# Designing an antibody Fv against FliT

The site on the Paenibacillus flagellar protein FliT is a helical surface where a tryptophan and aliphatic side chains lie among glutamates, glutamines and threonines. A binder has to cover the greasy patches without leaving their polar neighbours short of hydrogen bonds. Every structure and outcome here comes from computing and scoring a model complex, with nothing measured.

Target: MMIQAMTFKLSQQIDDYLDLLNYAKLIGDLEWSADILQTLETLYNTGEEELRKDLEEQLWRQFDQVNARMMDLFVQIRQSEDEAHKQILLEQMWTLKLERITISQQLKTHTDKI

Starting Fv: VH: QVQLQESGAELVRPGASVKLSCKASGYTSTDYQMNWVKQRPGQGLEWIGNIFPKSGNANYNQKFKDKATLTVDKSSNTAYIQLSSPTSEDSAVYYCTRIDEYGAYWGQGTTLTVSA VL: DIQLTQSPALMSASPGEKVTMTCSASSSVAVIYWYQQKPRSSPKPWIYLVFNLASGVPARFSGSGSGTSYSLTISSMEAEDAATYYCQQLKDNRYTFGGGTKLELK

Predicted complex (target, then binder):
């Protein structure tokens, strides 16, 4: 699974806690430093889950868009009486089939890891 | 097994139109596109365009739309690329390639040299 | 046409190192193919439909990504992996290539 960097808002929050950690270390507060480190660990884990959910949502959106385009082409092919035009539409359908196959494989792989 | 056989190396004078060919053999379907790819010495791959043999429909990279013309002879399973008004910038290896659901097939490449 | 930007343009790796190279698209695409090319040779199909290994490609290779960001990864570099790698996208029957990543053995 490819994981992108954390979201901008979560990254800002982590930066804030890193600043607090530096200050806690500066004044020698070991207990506060440990609490900050634990909070940072939780934020990193949350960031990974948010990236995973964002990727899944993006994949489903792409899948729906491809399926909608394929349905539109299917209707046009069924209604066409011009064989040359129909052949051009079939060539567009073939490329969308590759896209659908690829997105389906990504969704299956992503889901299987859950 | 699909095989793409390209025409032999060409040496042409500037402005002398040139036409390169790519013959598909083995188990092939005219439903698949044929792509043309340019590679200058030491440079990367540039997609020129493709043609779908069954419809004759061609798609071109905008960079090449005024340079290249793609045609096909369905009876011989042969695709062609014609380069208009060649210059030294057109000196390159030209590949034909066909893409399917399992990968791609590449010709051996045709070297075109346009003399100065 | 969709532009594909491969990064880095040139990289080196020692045997055993993990290698990752990227392919970024100017707009969203769903299908990426990867090719390996060695000097004086035609490009070879390497990865198709984003993450499927072409016939004969070692299992140490993998592909990943979606949308505008795609990657090719070698889990453990071997000397024979030194080559130039190209990505290609297929959206709207327009099959543009990236500029390539040249991978050298350190």
């Amino acid at each position: 699974m490819m994981i992108q960097a954390m979201t901008f808002k979560l990254s800002q929050q982590i930066d804030d806690y890193l600043d607090l950690l530096n200050y806690a270390k500066l004044i020698g507060d070991l207990e506060w430093s440990a609490d900050i480190l634990q909070t940072l660990e939780t934020l990193y884990n949350t960031g990974e889950e948010e990236l995973r959910k964002d990727l899944e949502e993006q994949l489903w959106r792409q899948f729906d868009q491809v399926n909608a385009r394929m349905m539109d082409l299917f209707v046009q092919i069924r209604q066409s009486e011009d064989e040359a035009h129909k052949q051009i539409l079939l060539e567009q359908m073939w490329t969308l089939k590759l896209e659908r196959i690829t997105i389906s494989q990504q969704l299956k792989t992503h889901t299987d890891k859950i | 097994q699909v095989q793409l056989q390209e025409s032999g190396a060409e040496l042409v004078r500037p402005g002398a139109s040139v036409k390169l060919s790519c013959k598909a053999s083995g188990y092939t379907s005219t439903d698949y596109q044929m792509n043309w790819v340019k590679q200058r010495p030491g440079q990367g791959l540039e997609w020129i365009g493709n043609i779908f043999p069954k419809s004759g429909n061609a798609n071109y990279n905008q960079k090449f739309k005024d340079k290249a013309t793609l045609t096909v002879d369905k009876s011989s399973n042969t695709a062609y690329i014609q380069l208009s008004s060649p210059t030294s910038e057109d000196s390159a290896v030209y590949y034909c390639t066909r893409i399917d659901e399992y990968g791609a097939y590449w010709g051996q490449g045709t070297t075109l040299t346009v003399s100065a | 046409d969709i532009q594909l930007t491969q990064s880095p343009a040139l990289m080196s790796a020692s045997p055993g190192e993990k290698v990752t190279m990227t392919c970024s698209a100017s707009s969203s695409v769903a299908v990426i193919y990867w090719y390996q090319q060695k000097p004086r040779s035609s490009p070879k199909p390497w990865i198709y439909l984003v993450f499927n290994l072409a016939s004969g490609v070692p299992a140490r290779f993998s592909g990943s990504g979606s949308g505008t960001s795609y990657s090719l990864t070698i889990s453990s570099m071997e000397a024979e992996d030194a080559a130039t790698y190209y990505c290609q996208q297929l959206k709207d029957n327009r099959y543009t290539f990236g500029g390539g990543t040249k991978l050298e053995l350190k």

Numbering is sequential along each chain. Binder residues are marked heavy or light, and unmarked residues are FliT's. Each variant is built on and compared with the parent, the best design so far.

## Heavy K54L + light L49G + light D92G

Heavy K54 rests against Q87, light L49 covers L98, and light D92 grazes T95. The flag on this variant is a predicted affinity loss. Its placement is too uncertain to read contacts from, though two new glycines could cost both surface and loop rigidity.

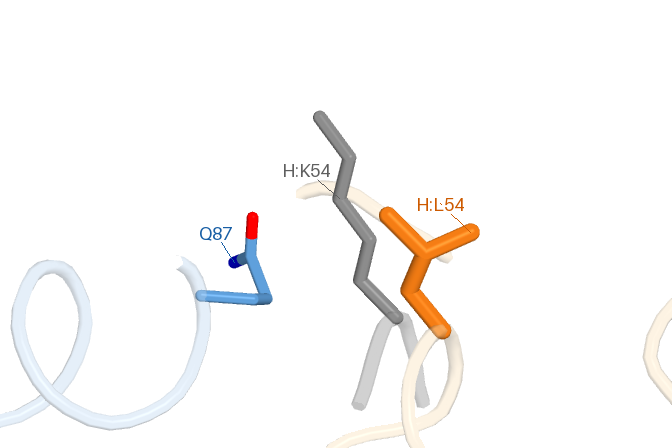
Heavy K54L near Q87, overlaid on the parent's pose, with the old side chain gray, the new orange and target residues blue. Dashes in these pictures mark polar contacts in a single prediction; the text counts only contacts that most of the models share.

## Heavy K54Y + heavy D100Y + light F51L

Heavy K54 meets Q87, heavy D100 brushes W94, and light F51 lies across Q105 and Q106. The predicted outcome for target engagement is a large loss. No reliable binding mode emerges, and the two added rings may be hard to accommodate.

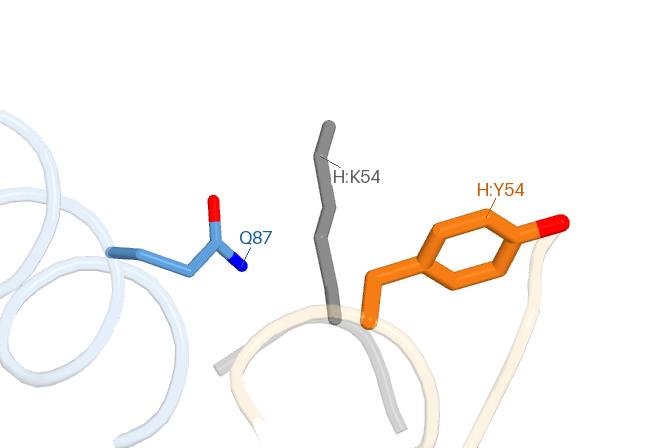
Heavy K54Y near Q87, overlaid on the parent's pose.

## Heavy Y32K + heavy F52V + light V31G

Heavy Y32 sits against W94, heavy F52 against E91, and light V31 against L98 and E99. In terms of modelled binding, this is a step backward. The Fv cannot be placed with confidence, plausibly because two rings and a valine give up their packing at once.

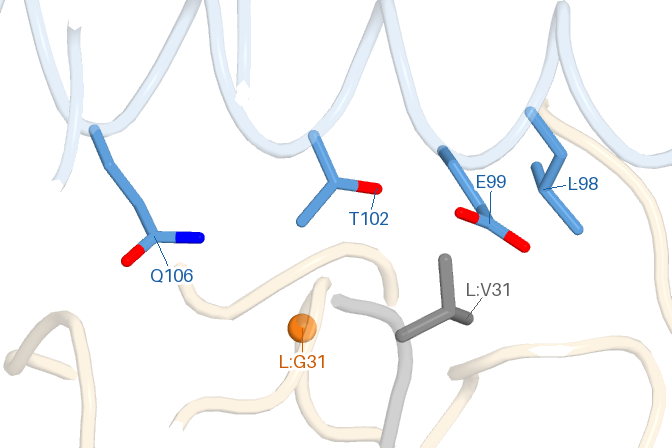
Light V31G with L98, E99, T102 and Q106.

## Heavy Q33N + heavy K54G

Heavy Q33 just reaches W94, and heavy K54 leans on Q87. Relative to the parent, the pair greatly weakens the predicted association. Both swaps shorten the heavy chain's reach, but the docking is too uncertain to show a cause.

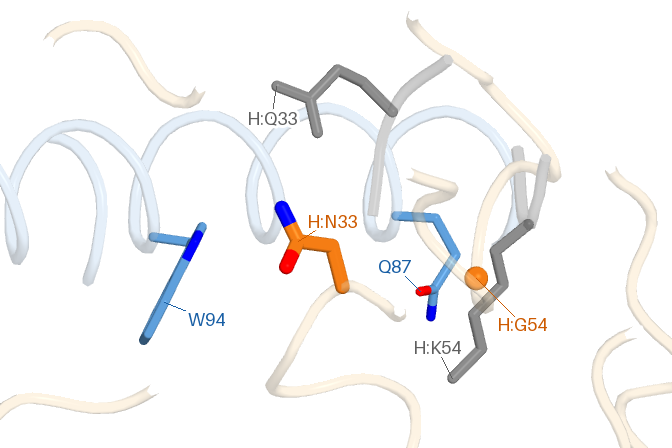
Heavy Q33N + heavy K54G with Q87 and W94.

## Light A30V + light V31T + light F51L

Light A30 touches E99 and I103, light V31 touches L98 and E99, and light F51 spans Q105 and Q106. The flag here is a predicted affinity gain, and this variant becomes the parent.

Light V30 adds contact with T102, light T31 hydrogen-bonds to T102, and light L51 keeps only Q106. Threonine offers valine's branched shape plus a hydroxyl, a likely advantage beside another threonine, although no swap is isolated. Light F51L also appears in an earlier losing variant, so a group's result need not describe each member.

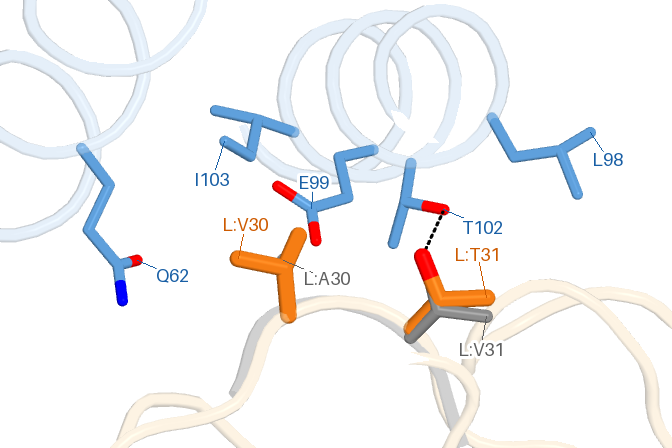
Light A30V + light V31T with Q62, L98, E99, T102 and I103.

## Heavy K54G + heavy A58T + light T31N

Heavy K54 contacts Q87, heavy A58 has no lasting partner, and light T31 bonds to T102. The computed outcome for engagement is a large loss. Light N31 keeps that bond and lies against L98 and E99, while heavy G54 and heavy T58 hold nothing steadily. Losing the Q87 contact may contribute, as may a more flexible CDR-H2, since both variants carrying heavy K54G fare badly.

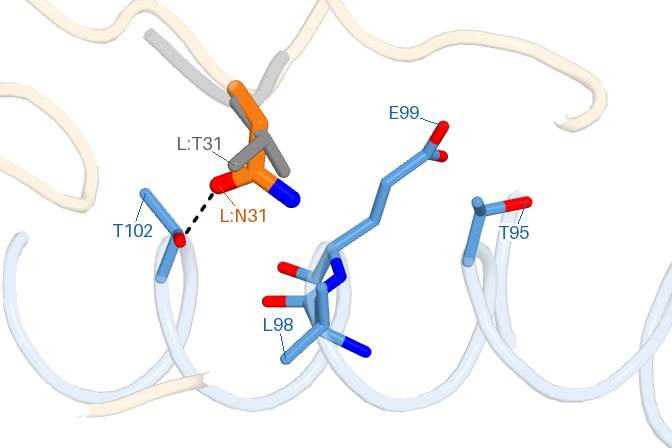
Light T31N with T95, L98, E99 and T102.

## Heavy Q33F + light V30A

Heavy Q33 only skims W94, while light V30 contacts E99, T102 and I103. In terms of predicted binding, this is an improvement, and it becomes the parent.

Heavy F33 lies against both E91 and W94, and the restored light A30 keeps E99 and I103. Heavy N57 gains contact with E91, and backbone hydrogen bonds form from heavy D31 to W94 and from light V29 to Q62. Heavy K54 leaves Q87. A phenyl ring suits an exposed indole and probably helps seat the Fv, though the two swaps are not tested separately.

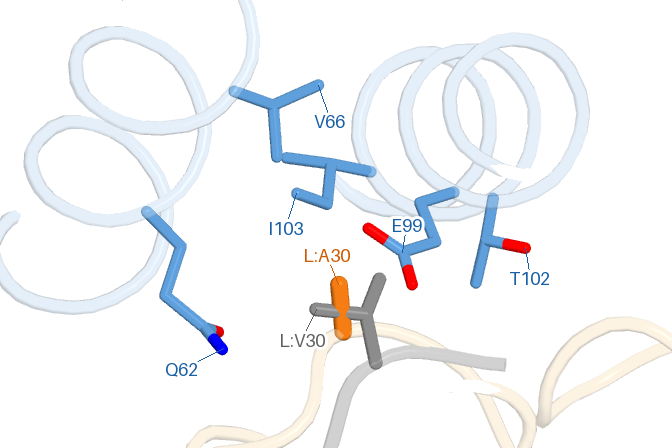
Light V30A with Q62, V66, E99, T102 and I103.

## Heavy D100Y + heavy E101Y

Heavy D100 brushes W94 and L98, and heavy E101 brushes K97, L98 and I101. Relative to the parent, these swaps sharply weaken the modelled association. No dependable placement remains. As with the earlier heavy D100Y variant, crowding is a possibility: a faint contact need not mean room for a ring.

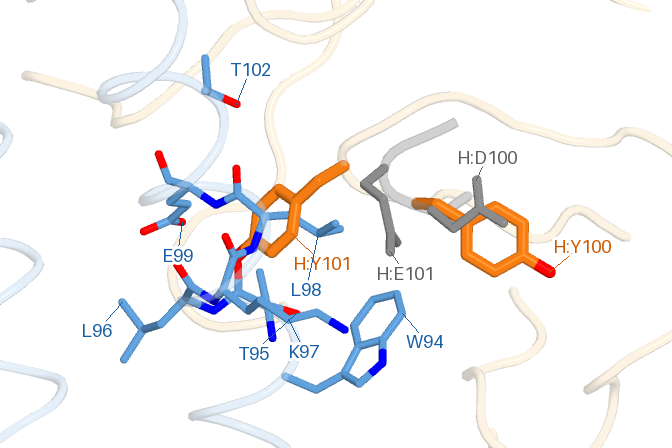
Heavy D100Y + heavy E101Y, overlaid on the parent's pose, with W94, K97, L98 and neighbours.

## Heavy E101D + light L49T + light N93D

Heavy E101 skims K97, L98 and I101, and light L49 now rests on T102. Light N93 hydrogen-bonds to T95 and the E91 backbone. The flag is a large predicted affinity loss.

Heavy D101 meets I101, light T49 adds a bond to Q105, and light D92 forms a salt bridge with R69. Light D93, however, keeps only T95, probably because a carboxylate cannot donate to a backbone carbonyl. Light G67 also loses its backbone bond to Q62, and light L90 leaves T95.

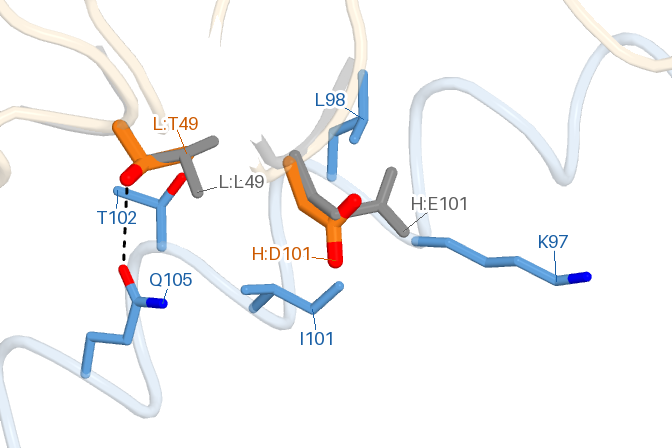
Light L49T + heavy E101D with K97, L98, I101, T102 and Q105.

## Heavy D31N + light T31A

Heavy D31 bonds to W94 through its backbone, and light T31 touches E99 and bonds to T102. The expected outcome for engagement is a loss. Heavy N31 preserves the backbone bond, but light A31 retains only E99, and light L90 slips off T95. The missing grip on T102 is the likelier cause.

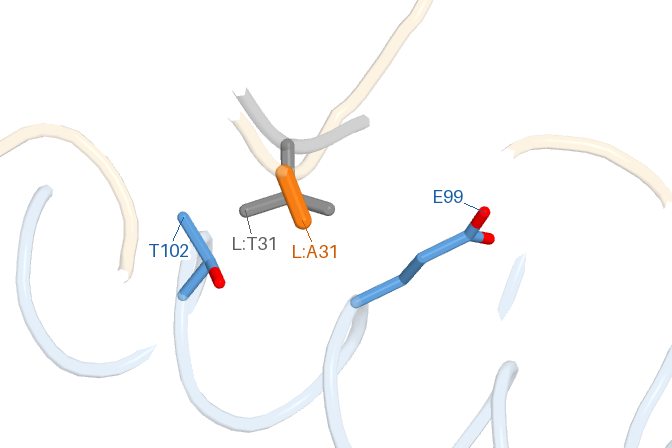
Light T31A with E99 and T102.

## Heavy S55F + light Y95G

Heavy S55 touches Q87 and bonds to E91, while light Y95 bonds to T95. In terms of computed binding, this is a step backward.

Heavy F55 spreads over Q87, L90 and E91, and heavy F52 gains W94, but both swapped residues lose their hydrogen bonds. Light L90 leaves T95 and L98, and light G67 releases Q62. Extra nonpolar contact apparently does not repay these losses.

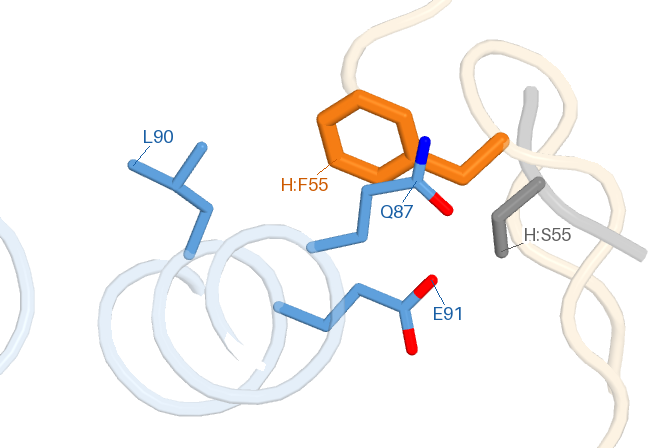
Heavy S55F with Q87, L90 and E91.

## Heavy S55A + light L51F + light Y95A

Heavy S55 and light Y95 bond to E91 and T95 respectively, and light L51 rests on Q106. Relative to the parent, the trio greatly weakens the predicted association. The model settles on no trustworthy arrangement. The same two hydroxyls are removed as in the previous variant, which suggests that at least one matters.

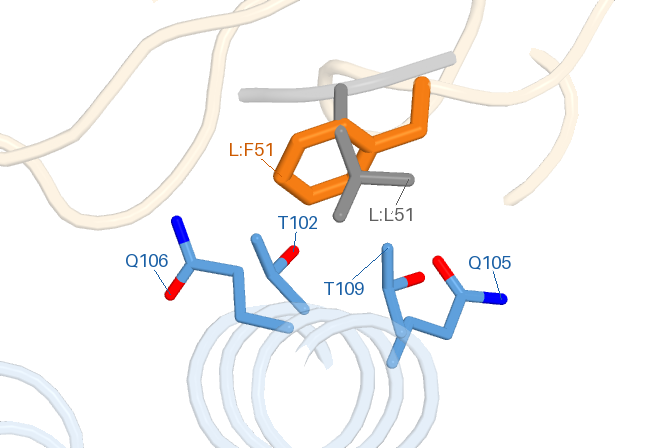
Light L51F with T102, Q105, Q106 and T109.

## Heavy Y32V + heavy N57I + light L49S

Heavy Y32 flanks W94, heavy N57 bonds to E91, and light L49 covers T102. The flag is a large modelled affinity loss.

Heavy V32 and light S49 keep their partners, but heavy I57 trades E91 for I88. The heavy D31 bond to W94 disappears, as do the light L90 contacts with T95 and L98. Smaller side chains and one less donor for E91 plausibly loosen the fit.

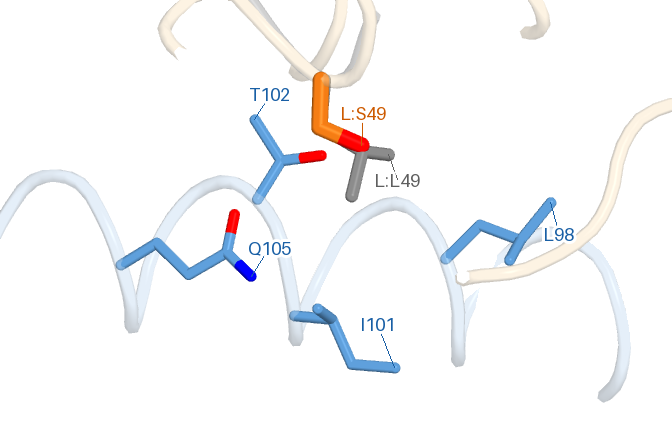
Light L49S with L98, I101, T102 and Q105.

## Light A30G + light T31A + light N93I

Light A30 touches E99 and I103, light T31 bonds to T102, and light N93 bonds to T95 and the E91 backbone. The predicted outcome for engagement is a large loss. The Fv's position becomes uncertain, perhaps because neither alanine nor isoleucine can replace those side-chain hydrogen bonds.

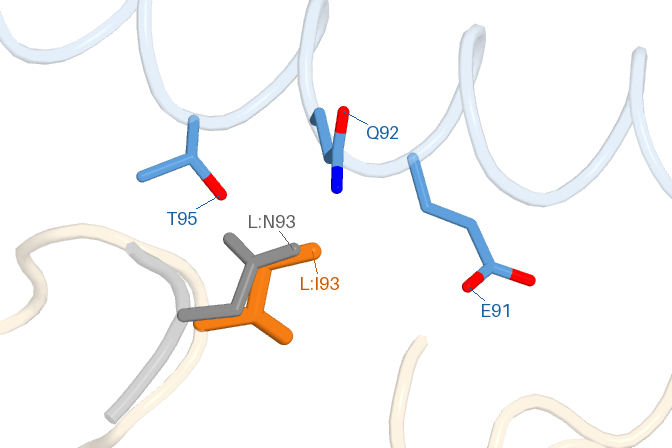
Light N93I with E91, Q92 and T95.

## Heavy E101R + light N93I

Heavy E101 lightly touches K97, L98 and I101, and light N93 links T95 and the E91 backbone. In terms of predicted binding, this is a long step backward.

The Fv docks elsewhere on FliT. Heavy R101 forms salt bridges with the target's D29, E31 and D35 and contacts W32, while light I93 meets Y23. The charge reversal may draw the loop to this acidic patch just as the original site loses an anchor.

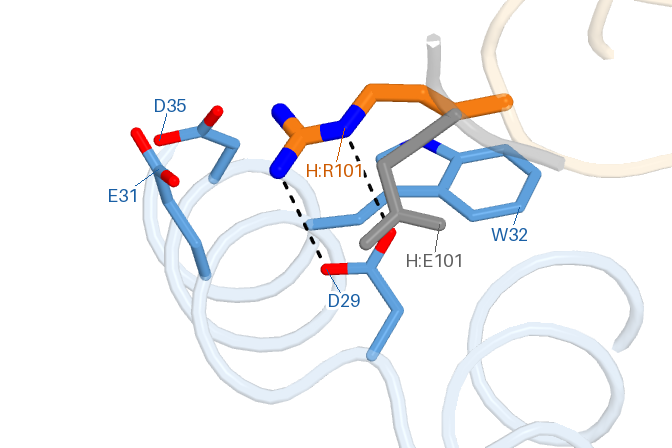
Heavy E101R with the target's D29, E31, W32 and D35, the parent overlaid on the new pose.

## Heavy F33Y + heavy G56D + heavy A58T

Heavy F33 lies against E91 and W94, while heavy G56 and heavy A58 have no steady partners. Relative to the parent, these swaps weaken the computed association.

Heavy Y33 keeps W94 and bonds to E91, and the other two still hold nothing. Light G67 loses Q62, and light L90 loses T95 and L98. The Fv may be shifting, but the contacts do not reveal which swap is responsible.

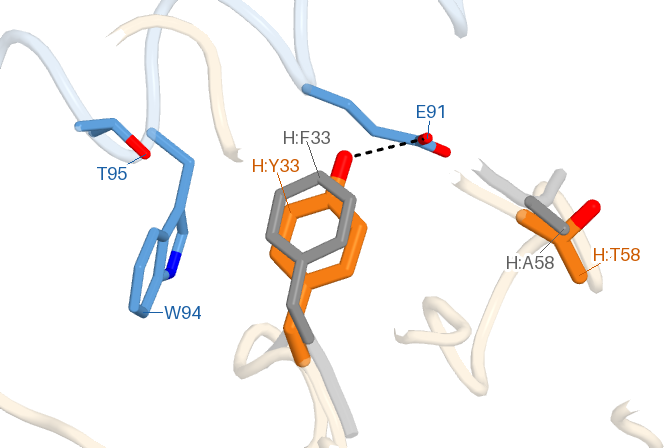
Heavy F33Y + heavy A58T with E91, W94 and T95.

## Light A30G + light Y95W

Light A30 sits against E99 and I103, and light Y95 bonds to T95. The flag is a large predicted affinity loss.

Light G30 only grazes E99 and T102, and light W95 finds no stable partner. Heavy D100 gains W94 and light L51 gains Q105, but heavy D31 and heavy F33 lose W94, and heavy S55 loses its E91 bond. Light-chain swaps thus seem able to unseat the heavy chain.

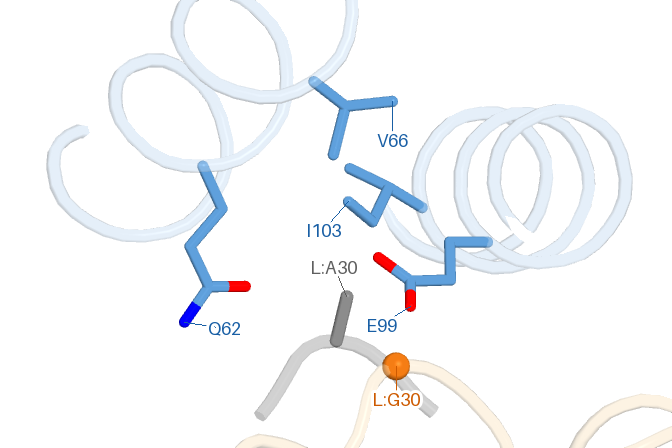
Light A30G with Q62, V66, E99 and I103.

## Heavy Y32D + heavy S55K + light N52Q

Heavy Y32 flanks W94, heavy S55 touches Q87 and bonds to E91, and light N52 bonds to Q105. The modelled outcome for engagement is a large loss. No credible docking is found. Aspartate is a poor cover for an indole, and the two longer side chains may overshoot their partners.

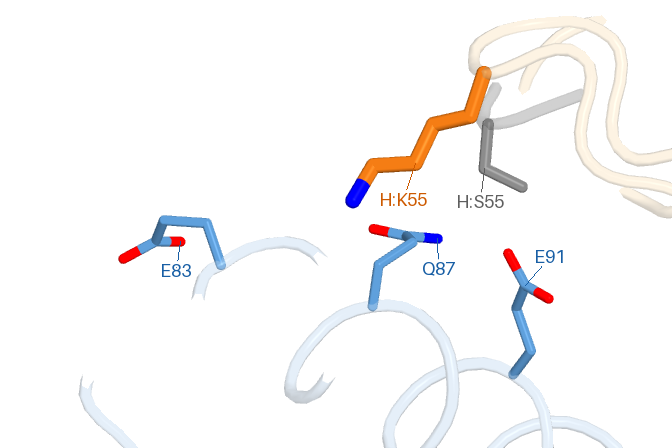
Heavy S55K near E83, Q87 and E91, overlaid on the parent's pose.

## What FliT wants from a binder

The best design carries heavy Q33F + light V31T + light F51L. Its predicted binding is far better than the start's, with moderate confidence in the interface.

Final Fv: VH: QVQLQESGAELVRPGASVKLSCKASGYTSTDYFMNWVKQRPGQGLEWIGNIFPKSGNANYNQKFKDKATLTVDKSSNTAYIQLSSPTSEDSAVYYCTRIDEYGAYWGQGTTLTVSA VL: DIQLTQSPALMSASPGEKVTMTCSASSSVATIYWYQQKPRSSPKPWIYLVLNLASGVPARFSGSGSGTSYSLTISSMEAEDAATYYCQQLKDNRYTFGGGTKLELK

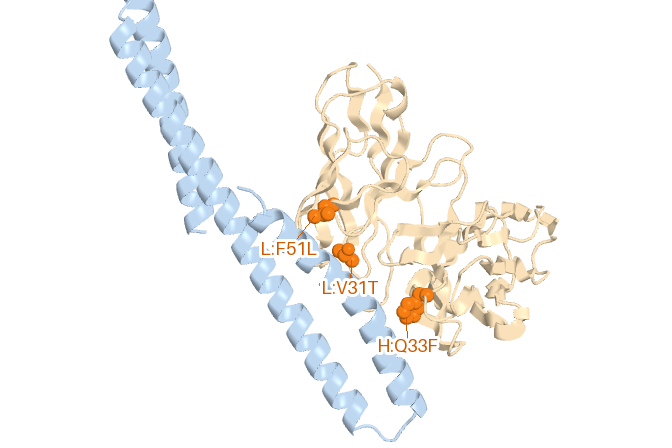
The final complex, with FliT pale blue, the Fv pale orange and side chains that differ from the start as orange spheres.

Because swaps come in groups, preferences at single positions are inferences. The predictions favor aromatic cover for W94 and E91 from heavy Y32, heavy F33 and heavy F52. They also favor neutral hydrogen-bonding side chains: heavy S55 and heavy N57 for E91, light N93 and light Y95 for T95, light T31 for T102, and light N52 for Q105.

Aliphatic side chains complete the modelled fit, with heavy I99 and light L90 on L98, light A30 by E99 and I103, and light L49, light V50 and light L51 along T102 and Q106. Light-chain framework residues 65 to 67 add bonds to Q58, Q62 and Q106.

The predictions disfavor stripping those hydrogen-bonding groups, replacing contact residues with glycine, and putting tyrosine or arginine in place of the acidic residues of CDR-H3. They give no reason to accept a new salt bridge or a broader contact that costs the existing hold on E91, W94, T95 and T102.